The starting design was a 118-residue nanobody set against the flagellar protein FliL from Sphingomonas endophytica. Every structure and outcome here was computed, by predicting the complex and scoring its interface, and none was measured.

The target sequence, possibly a single domain: MLGAAGAFTAQIVQKYQSETAQAQTSFIPVGAITIPLVMPDGRLSTYINVTAELEVSDAEAAHVGAQLPLLLNAVNMQAFRAPLSRGPDGRLPRFREIHHLIETAAAATFGRAAVRRVVVTQIAPQ

The starting nanobody, numbered sequentially along its chain: QVQLQESGGGLVQAGGSLRLSCAASAANFRVYFMGWYRQAPGKERAAAAAAASNGSTWAADSVKGRFTISRDNAKNTVYLQMNSLKPEDTAVYYCAAYVWEGFGSYYWGQGTQVTVSS

Predicted complex (target, then binder):
């Protein structure tokens, strides 16, 4: 439910930018992505859904969009490399922790120059 | 649900040209990100060119200057003009579409074979 609200908002922003004459940046929704919460011992605790967007220049939008599947793979790899779960109780990570995970994956995928910033708008249990 | 149908593949000599087409069955085609991906024998599928809904385009370094993506929102169609073809361009070419609302909403065509002979 919350992912639909985030996706709706991102679509409106994208349309507005297209219609109001060539905004310098675009927001590319990464959407409601599913991220594994991995415990320090390597076991999967649970999954969470994250709504996030990437702010990119208009010129980079097609490049970043073309390579989004690599970002998802990088996010999954980073989640196992830097486990966020604190135990079987399954507390949700903080926005800062998810932001850092996605930012690290985006830098590895596109380089820091392609993505101006990562915006995490929601973290929810799956 | 989006269905995609590629056409225009075939056999061509090095230095030649082909134009691929991808017709989409989508109610709101103009909001879709459209891309051409290719998979050579023994390789992973890789992005070749893309057109975002905002009008920006991109092409991979290996095809930049030779391949041009374009879209016709009135015909629900995206094109890939491929010039100065090389044997390395031999691959199955796939059209892909998704909206910028969700990562798991990729739709793929069946692919069209492009073969470039020496």
């Amino acid at each position: 439910m919350l992912g639909a609200a985030g996706a709706f908002t991102a679509q409106i922003v994208q349309k507005y930018q297209s219609e109001t004459a060539q905004a310098q940046t675009s927001f590319i929704p990464v959407g409601a992505i599913t991220i594994p919460l991995v415990m320090p011992d390597g076991r999967l605790s649970t999954y969470i859904n994250v709504t996030a967007e990437l702010e990119v220049s208009d010129a980079e939008a097609a490049h970043v969009g073309a390579q989004l599947p690599l970002l998802l793979n990088a996010v999954n790899m980073q989640a196992f490399r830097a486990p966020l779960s604190r135990g079987p109780d399954g507390r949700l990570p903080r926005f800062r922790e998810i932001h850092h995970l996605i930012e690290t994956a985006a830098a590895a995928t596109f380089g820091r120059a392609a993505v101006r910033r990562v915006v995490v708008t929601q973290i929810a249990p799956q | 649900q989006v269905q995609l149908q590629e056409s225009g593949g075939g056999l061509v000599q090095a230095g030649g040209s082909l134009r691929l087409s991808c017709a989409a069955s989508a109610a709101n085609f103009r909001v879709y990100f459209m891309g051409w991906y290719r998979q050579a024998p023994g390789k992973e599928r890789a992005a070749a060119a893309a057109a975002a809904s905002n009008g920006s385009t991109w092409a991979a370094d290996s095809v930049k200057g030779r391949f041009t993506i374009s879209r016709d929102n009135a015909k629900n169609t995206v094109y890939l003009q491929m010039n100065s073809l090389k044997p390395e361009d031999t691959a199955v070419y796939y059209c892909a579409a998704y909206v910028w609302e969700g990562f798991g909403s990729y739709y793929w065509g069946q692919g069209t074979q492009v073969t470039v002979s020496s």

The nanobody sat mainly on a helical stretch of the target. Its F33, A50, A52 and W58 gathered around target A62, while its Y37, S56 and Y98 hydrogen-bonded to the helical backbone. From CDR3, W100 reached target strand residues I28 and P29, and F103 and Y106 lay against target P69.

## Y106S

The mutant Y106S scored far below the starting design, our first template. The CDR3 tyrosine had rested on target P69, and with serine the complex could not be placed reliably. Aromatic rings stack well on proline, so that lost surface probably mattered.

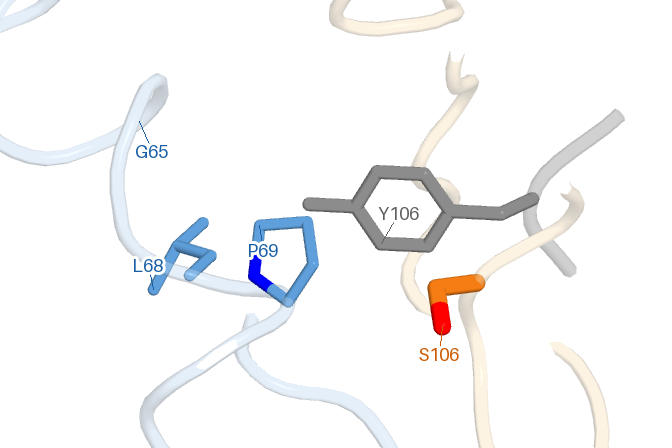
Y106S beside target G65, L68 and P69, with the old side chain gray, the new one orange and target residues blue. Throughout, dashed lines are the polar contacts of just the one model drawn; some don't hold up in repeat predictions, and the text doesn't count them.

## A52Y

A52Y also fell far below the template. In CDR2, the alanine had fitted against target A61 and A62. The mutant gave no trustworthy pose, suggesting too little room there for a tyrosine ring.

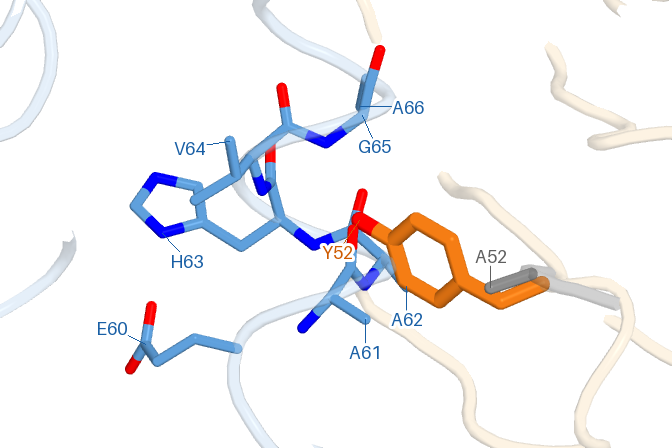
A52Y laid onto the earlier pose, near target A61, A62 and G65.

## V99I+W100R+E101T

With V99I+W100R+E101T in CDR3, the design scored far below the template, and its placement became uncertain. W100 had covered target I28 and P29, E101 had grazed target G31, and V99 had no lasting partner. Losing the tryptophan's surface may have hurt, but no swap can be singled out.

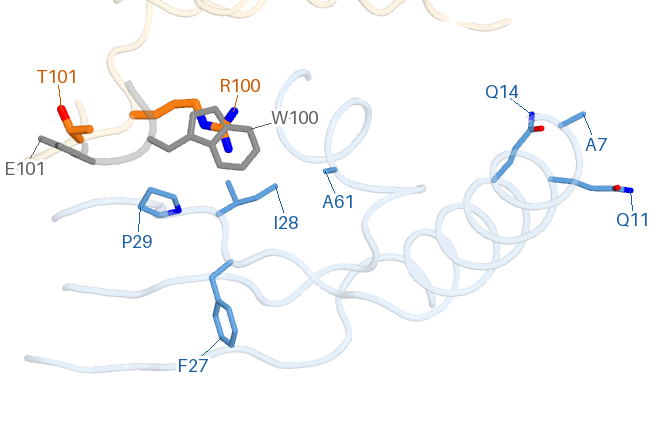
W100R and E101T near target F27, I28 and P29.

## F103S

F103S scored above the template and replaced it. The phenylalanine had leaned on target P69 and L72, whereas serine only brushed target G31. Elsewhere, binder Y98 gained a hydrogen bond to the backbone of target P29 and binder Y37 settled against target A66, though binder N54 lost its bond to target S26. The benefit may have come from this reseating.

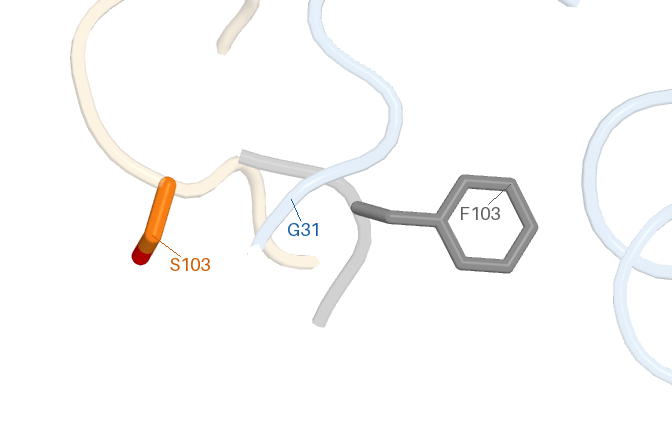
F103S near target G31, with the old binder laid onto the new pose.

## N54L+Y98N+W100R

N54L+Y98N+W100R scored level with the template, which stayed. Leucine at CDR2 position 54 could not keep asparagine's hydrogen bond to the backbone of target D58. N98 lost the tyrosine's hold on target P29 and L68, and R100 only skimmed the strand that tryptophan had covered. These thinner contacts do not explain the unchanged outcome.

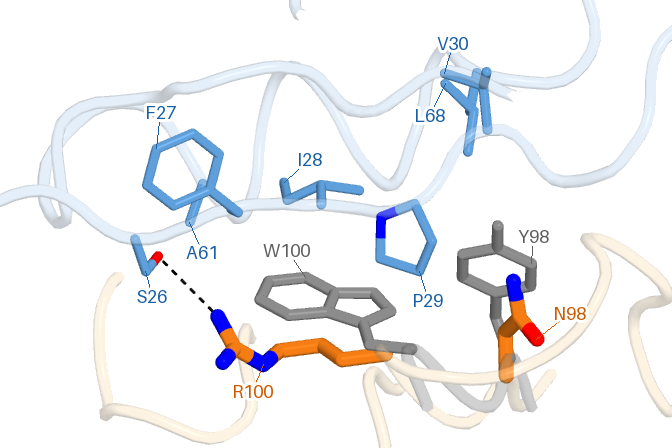
W100R and Y98N near target F27, I28, P29 and L68.

## A52F

A52F landed far below the template, without a dependable pose. Like tyrosine, phenylalanine put a ring where a methyl group had met target A61 and A62. Since it lacks the hydroxyl, bulk was the likelier problem in both mutants.

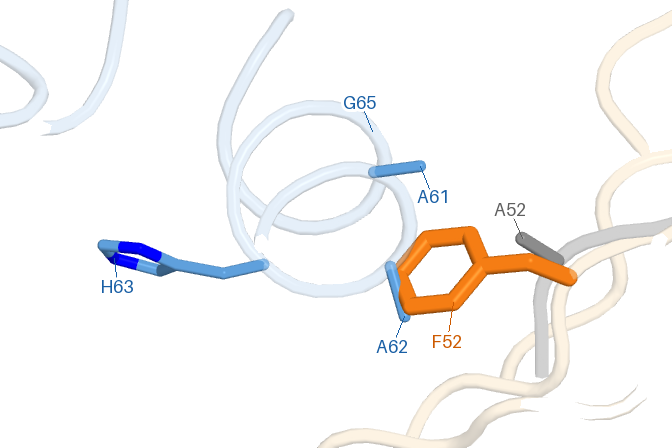
A52F laid onto the earlier pose, near target A61 and A62.

## F33M

For F33M in CDR1, the score stayed about even, and the template was retained. Phenylalanine had spanned target A62, G65 and A66, while methionine touched only G65. The ring's wider coverage was apparently dispensable.

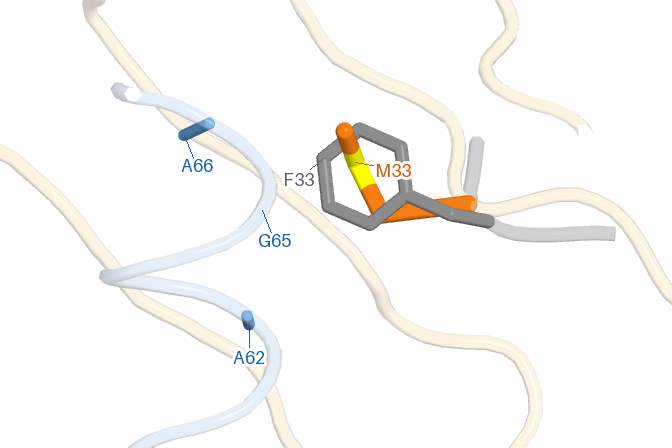
F33M beside target A62, G65 and A66.

## F33Y+W58T+Y98M

F33Y+W58T+Y98M scored far below the template and left the binder's position unresolved. The swaps added a hydroxyl near the target helix, removed the tryptophan covering target A62, H63 and A66, and took away the hydroxyl bonded to target P29. Any of these could have contributed.

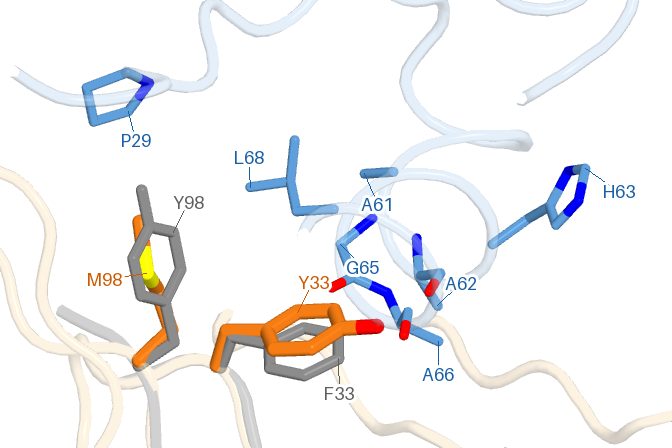
F33Y and Y98M laid onto the earlier pose, near target P29, A62, G65 and L68.

## Y98W

Y98W came in below the template. Tryptophan kept the contact with target L68 and added G65, but gave up tyrosine's hydrogen bond to target P29. Binder S56 also lost its bonds to the backbone of target D58 and A62, so the larger ring may have shifted the binder enough to disturb CDR2.

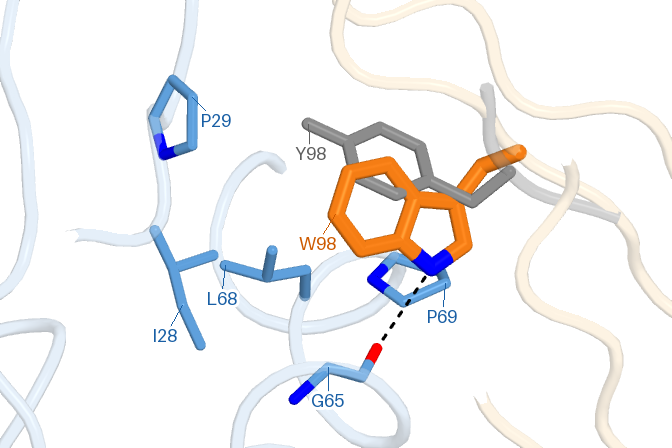
Y98W near target P29, G65 and L68, with the old binder laid onto the new pose.

## G102V

G102V scored neither clearly above nor below the template and was not kept. Neither residue engaged the target consistently, which probably explains the indifference of this CDR3 position.

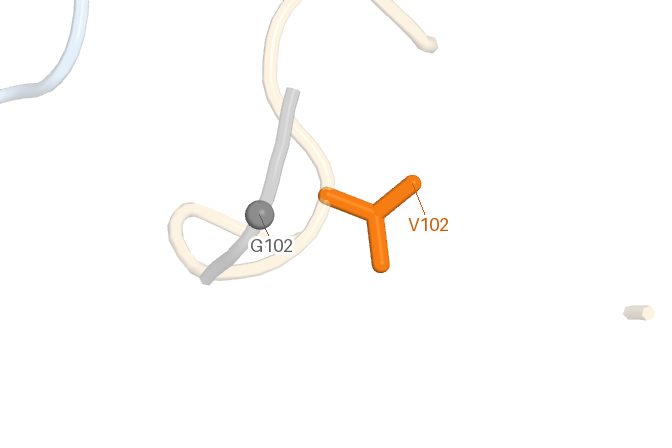
G102V, with the old binder laid onto the new pose and no target residue close enough to draw.

## Y106D

Y106D dropped far below the template, and no reliable complex emerged. By now the tyrosine both lay on target P69 and hydrogen-bonded to the backbone of target G65. Aspartate, like serine, presumably offered too little reach and nonpolar surface to do either.

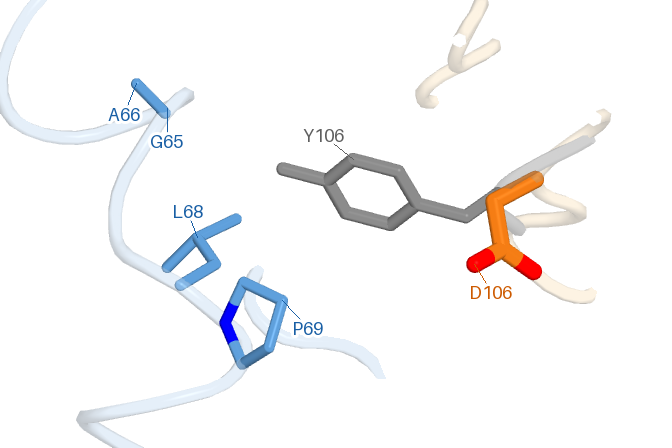
Y106D beside target G65, L68 and P69.

## F33I

F33I scored above the template and was carried forward. Of phenylalanine's partners, target A62, G65 and A66, isoleucine kept only G65. Binder Y32 newly met target P29 and binder S56 met target A59, while binder A47 left target A66 and binder W100 left target I28. Methionine had kept the same direct contact without benefit, so isoleucine's branched shape may have seated the neighbouring residues better.

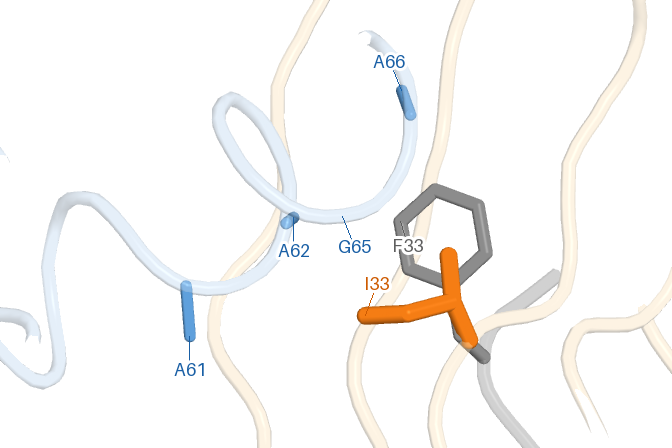
F33I beside target A62, G65 and A66.

## Y32L+W100R+S105R

Y32L+W100R+S105R scored above the template and took its place. Leucine in CDR1 preserved the contact with target P29. So did R100, which also formed a hydrogen bond to the backbone of target F27 and a salt bridge with target E53. Position 105 stayed out of steady contact. Nearby, binder Y98 closed onto target P29, and binder S103 nestled against target G31, bonding backbone to backbone.

Arginine suits a site offering both a carbonyl and a carboxylate. Still, it was never tested alone, and earlier mutants containing it had not improved, so the credit belongs to the combination.

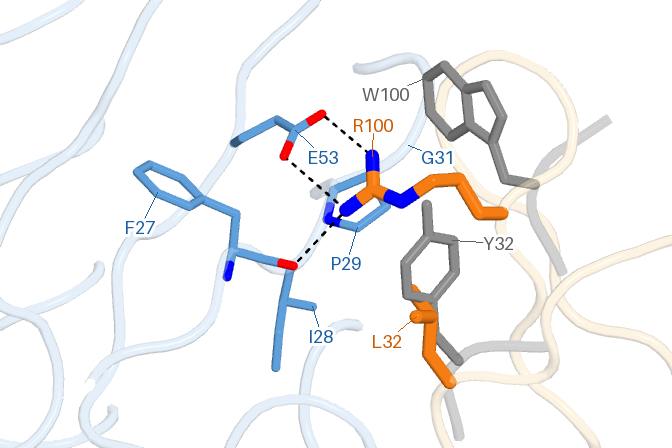
W100R and Y32L near target F27, P29 and E53.

## S103F

Restoring phenylalanine with S103F scored on a par with the template, so serine stayed. Hydrogen bonds to the backbone of target G31 and A32 gave way to nonpolar contact with those residues and target T51, perhaps an even trade. The ring did not return to target P69 and L72, suggesting that its effect depended on the surrounding design.

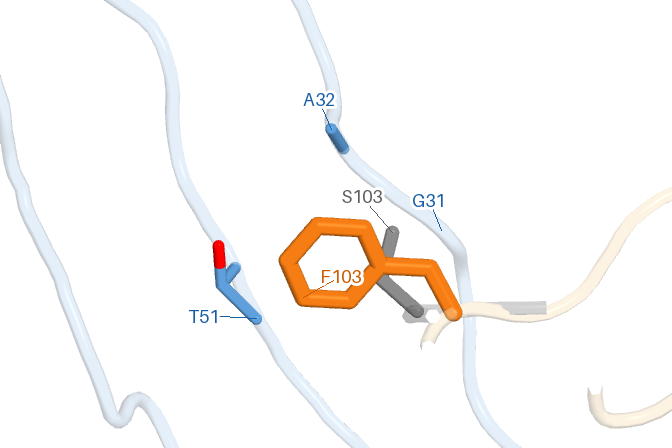
S103F beside target G31, A32 and T51.

## A50Y+A51L+Y98H

A50Y+A51L+Y98H put the design far below the template, with no credible placement. Binder A50 had sat against target A62, binder A51 had grazed it, and Y98 had bridged target P29 and L68. Crowding in CDR2 is plausible, though the shorter histidine could also have contributed.

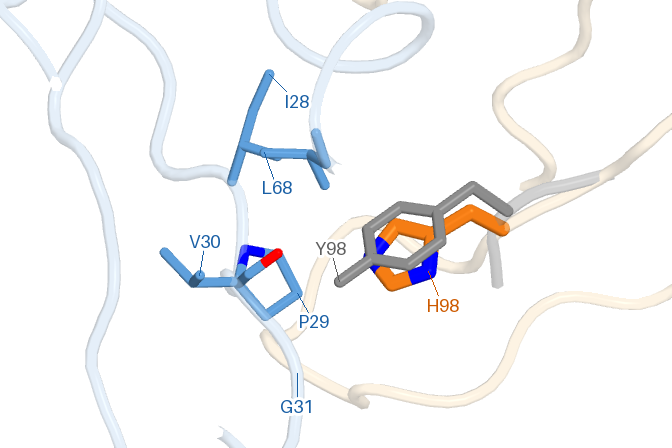
Y98H laid onto the earlier pose, near target P29 and L68.

## A50M+N54S+W58T

A50M+N54S+W58T scored far below the template, and its pose was uncertain. These CDR2 swaps enlarged a residue facing target A62, shortened the asparagine bonded to target S26 and D58, and removed the tryptophan spanning target A62, H63, A66 and Q67. Crowding and lost coverage could not be told apart.

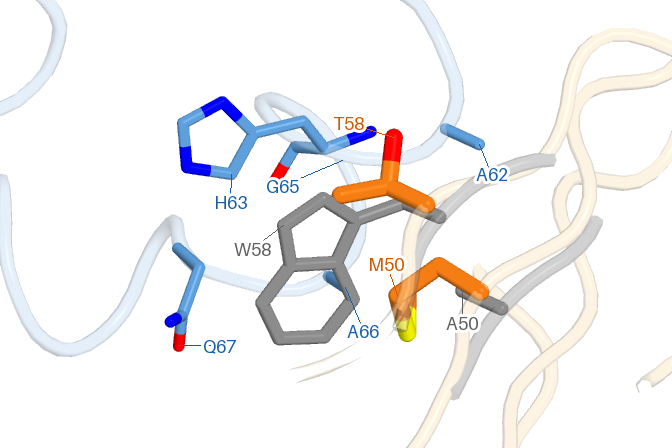
W58T and A50M laid onto the earlier pose, near target A62, H63, A66 and Q67.

## What the predictions favored

The best design combined F103S, F33I and Y32L+W100R+S105R. It scored far above the start, with a confidently predicted interface.

Its sequence: QVQLQESGGGLVQAGGSLRLSCAASAANFRVLIMGWYRQAPGKERAAAAAAASNGSTWAADSVKGRFTISRDNAKNTVYLQMNSLKPEDTAVYYCAAYVREGSGRYYWGQGTQVTVSS

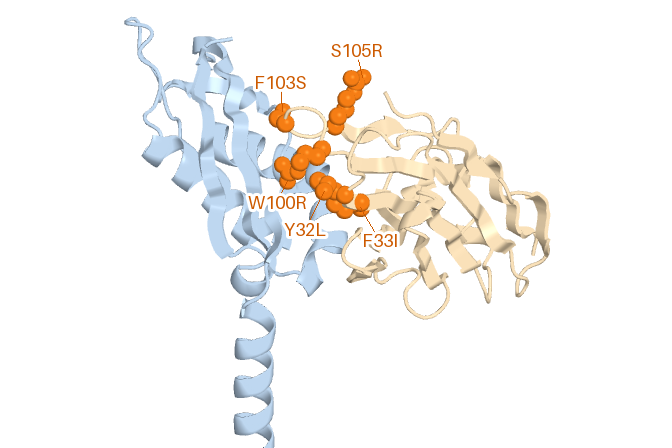
The final complex, with the target pale blue, the binder pale orange and side chains that differ from the start as orange spheres.

Against the target helix, the predictions favored a close fit: alanine at binder position 52, isoleucine at 33, and tyrosine at 106 to cover target P69 and reach the backbone of target G65. Binder A50 and W58 also appeared worth keeping, although they were changed only in combinations. Binder Y37, N54 and S56 supplied further hydrogen bonds, mostly to the target backbone.

Toward the target strand, the favored arrangement had binder L32 and Y98 against target P29, and binder R100 pairing with target E53, as part of a combined change. Binder position 103 ultimately accepted serine or phenylalanine, and 102 tolerated valine. The swaps to avoid, by these predictions, were aromatic rings at binder position 52, short polar residues at 106 and tryptophan at 98.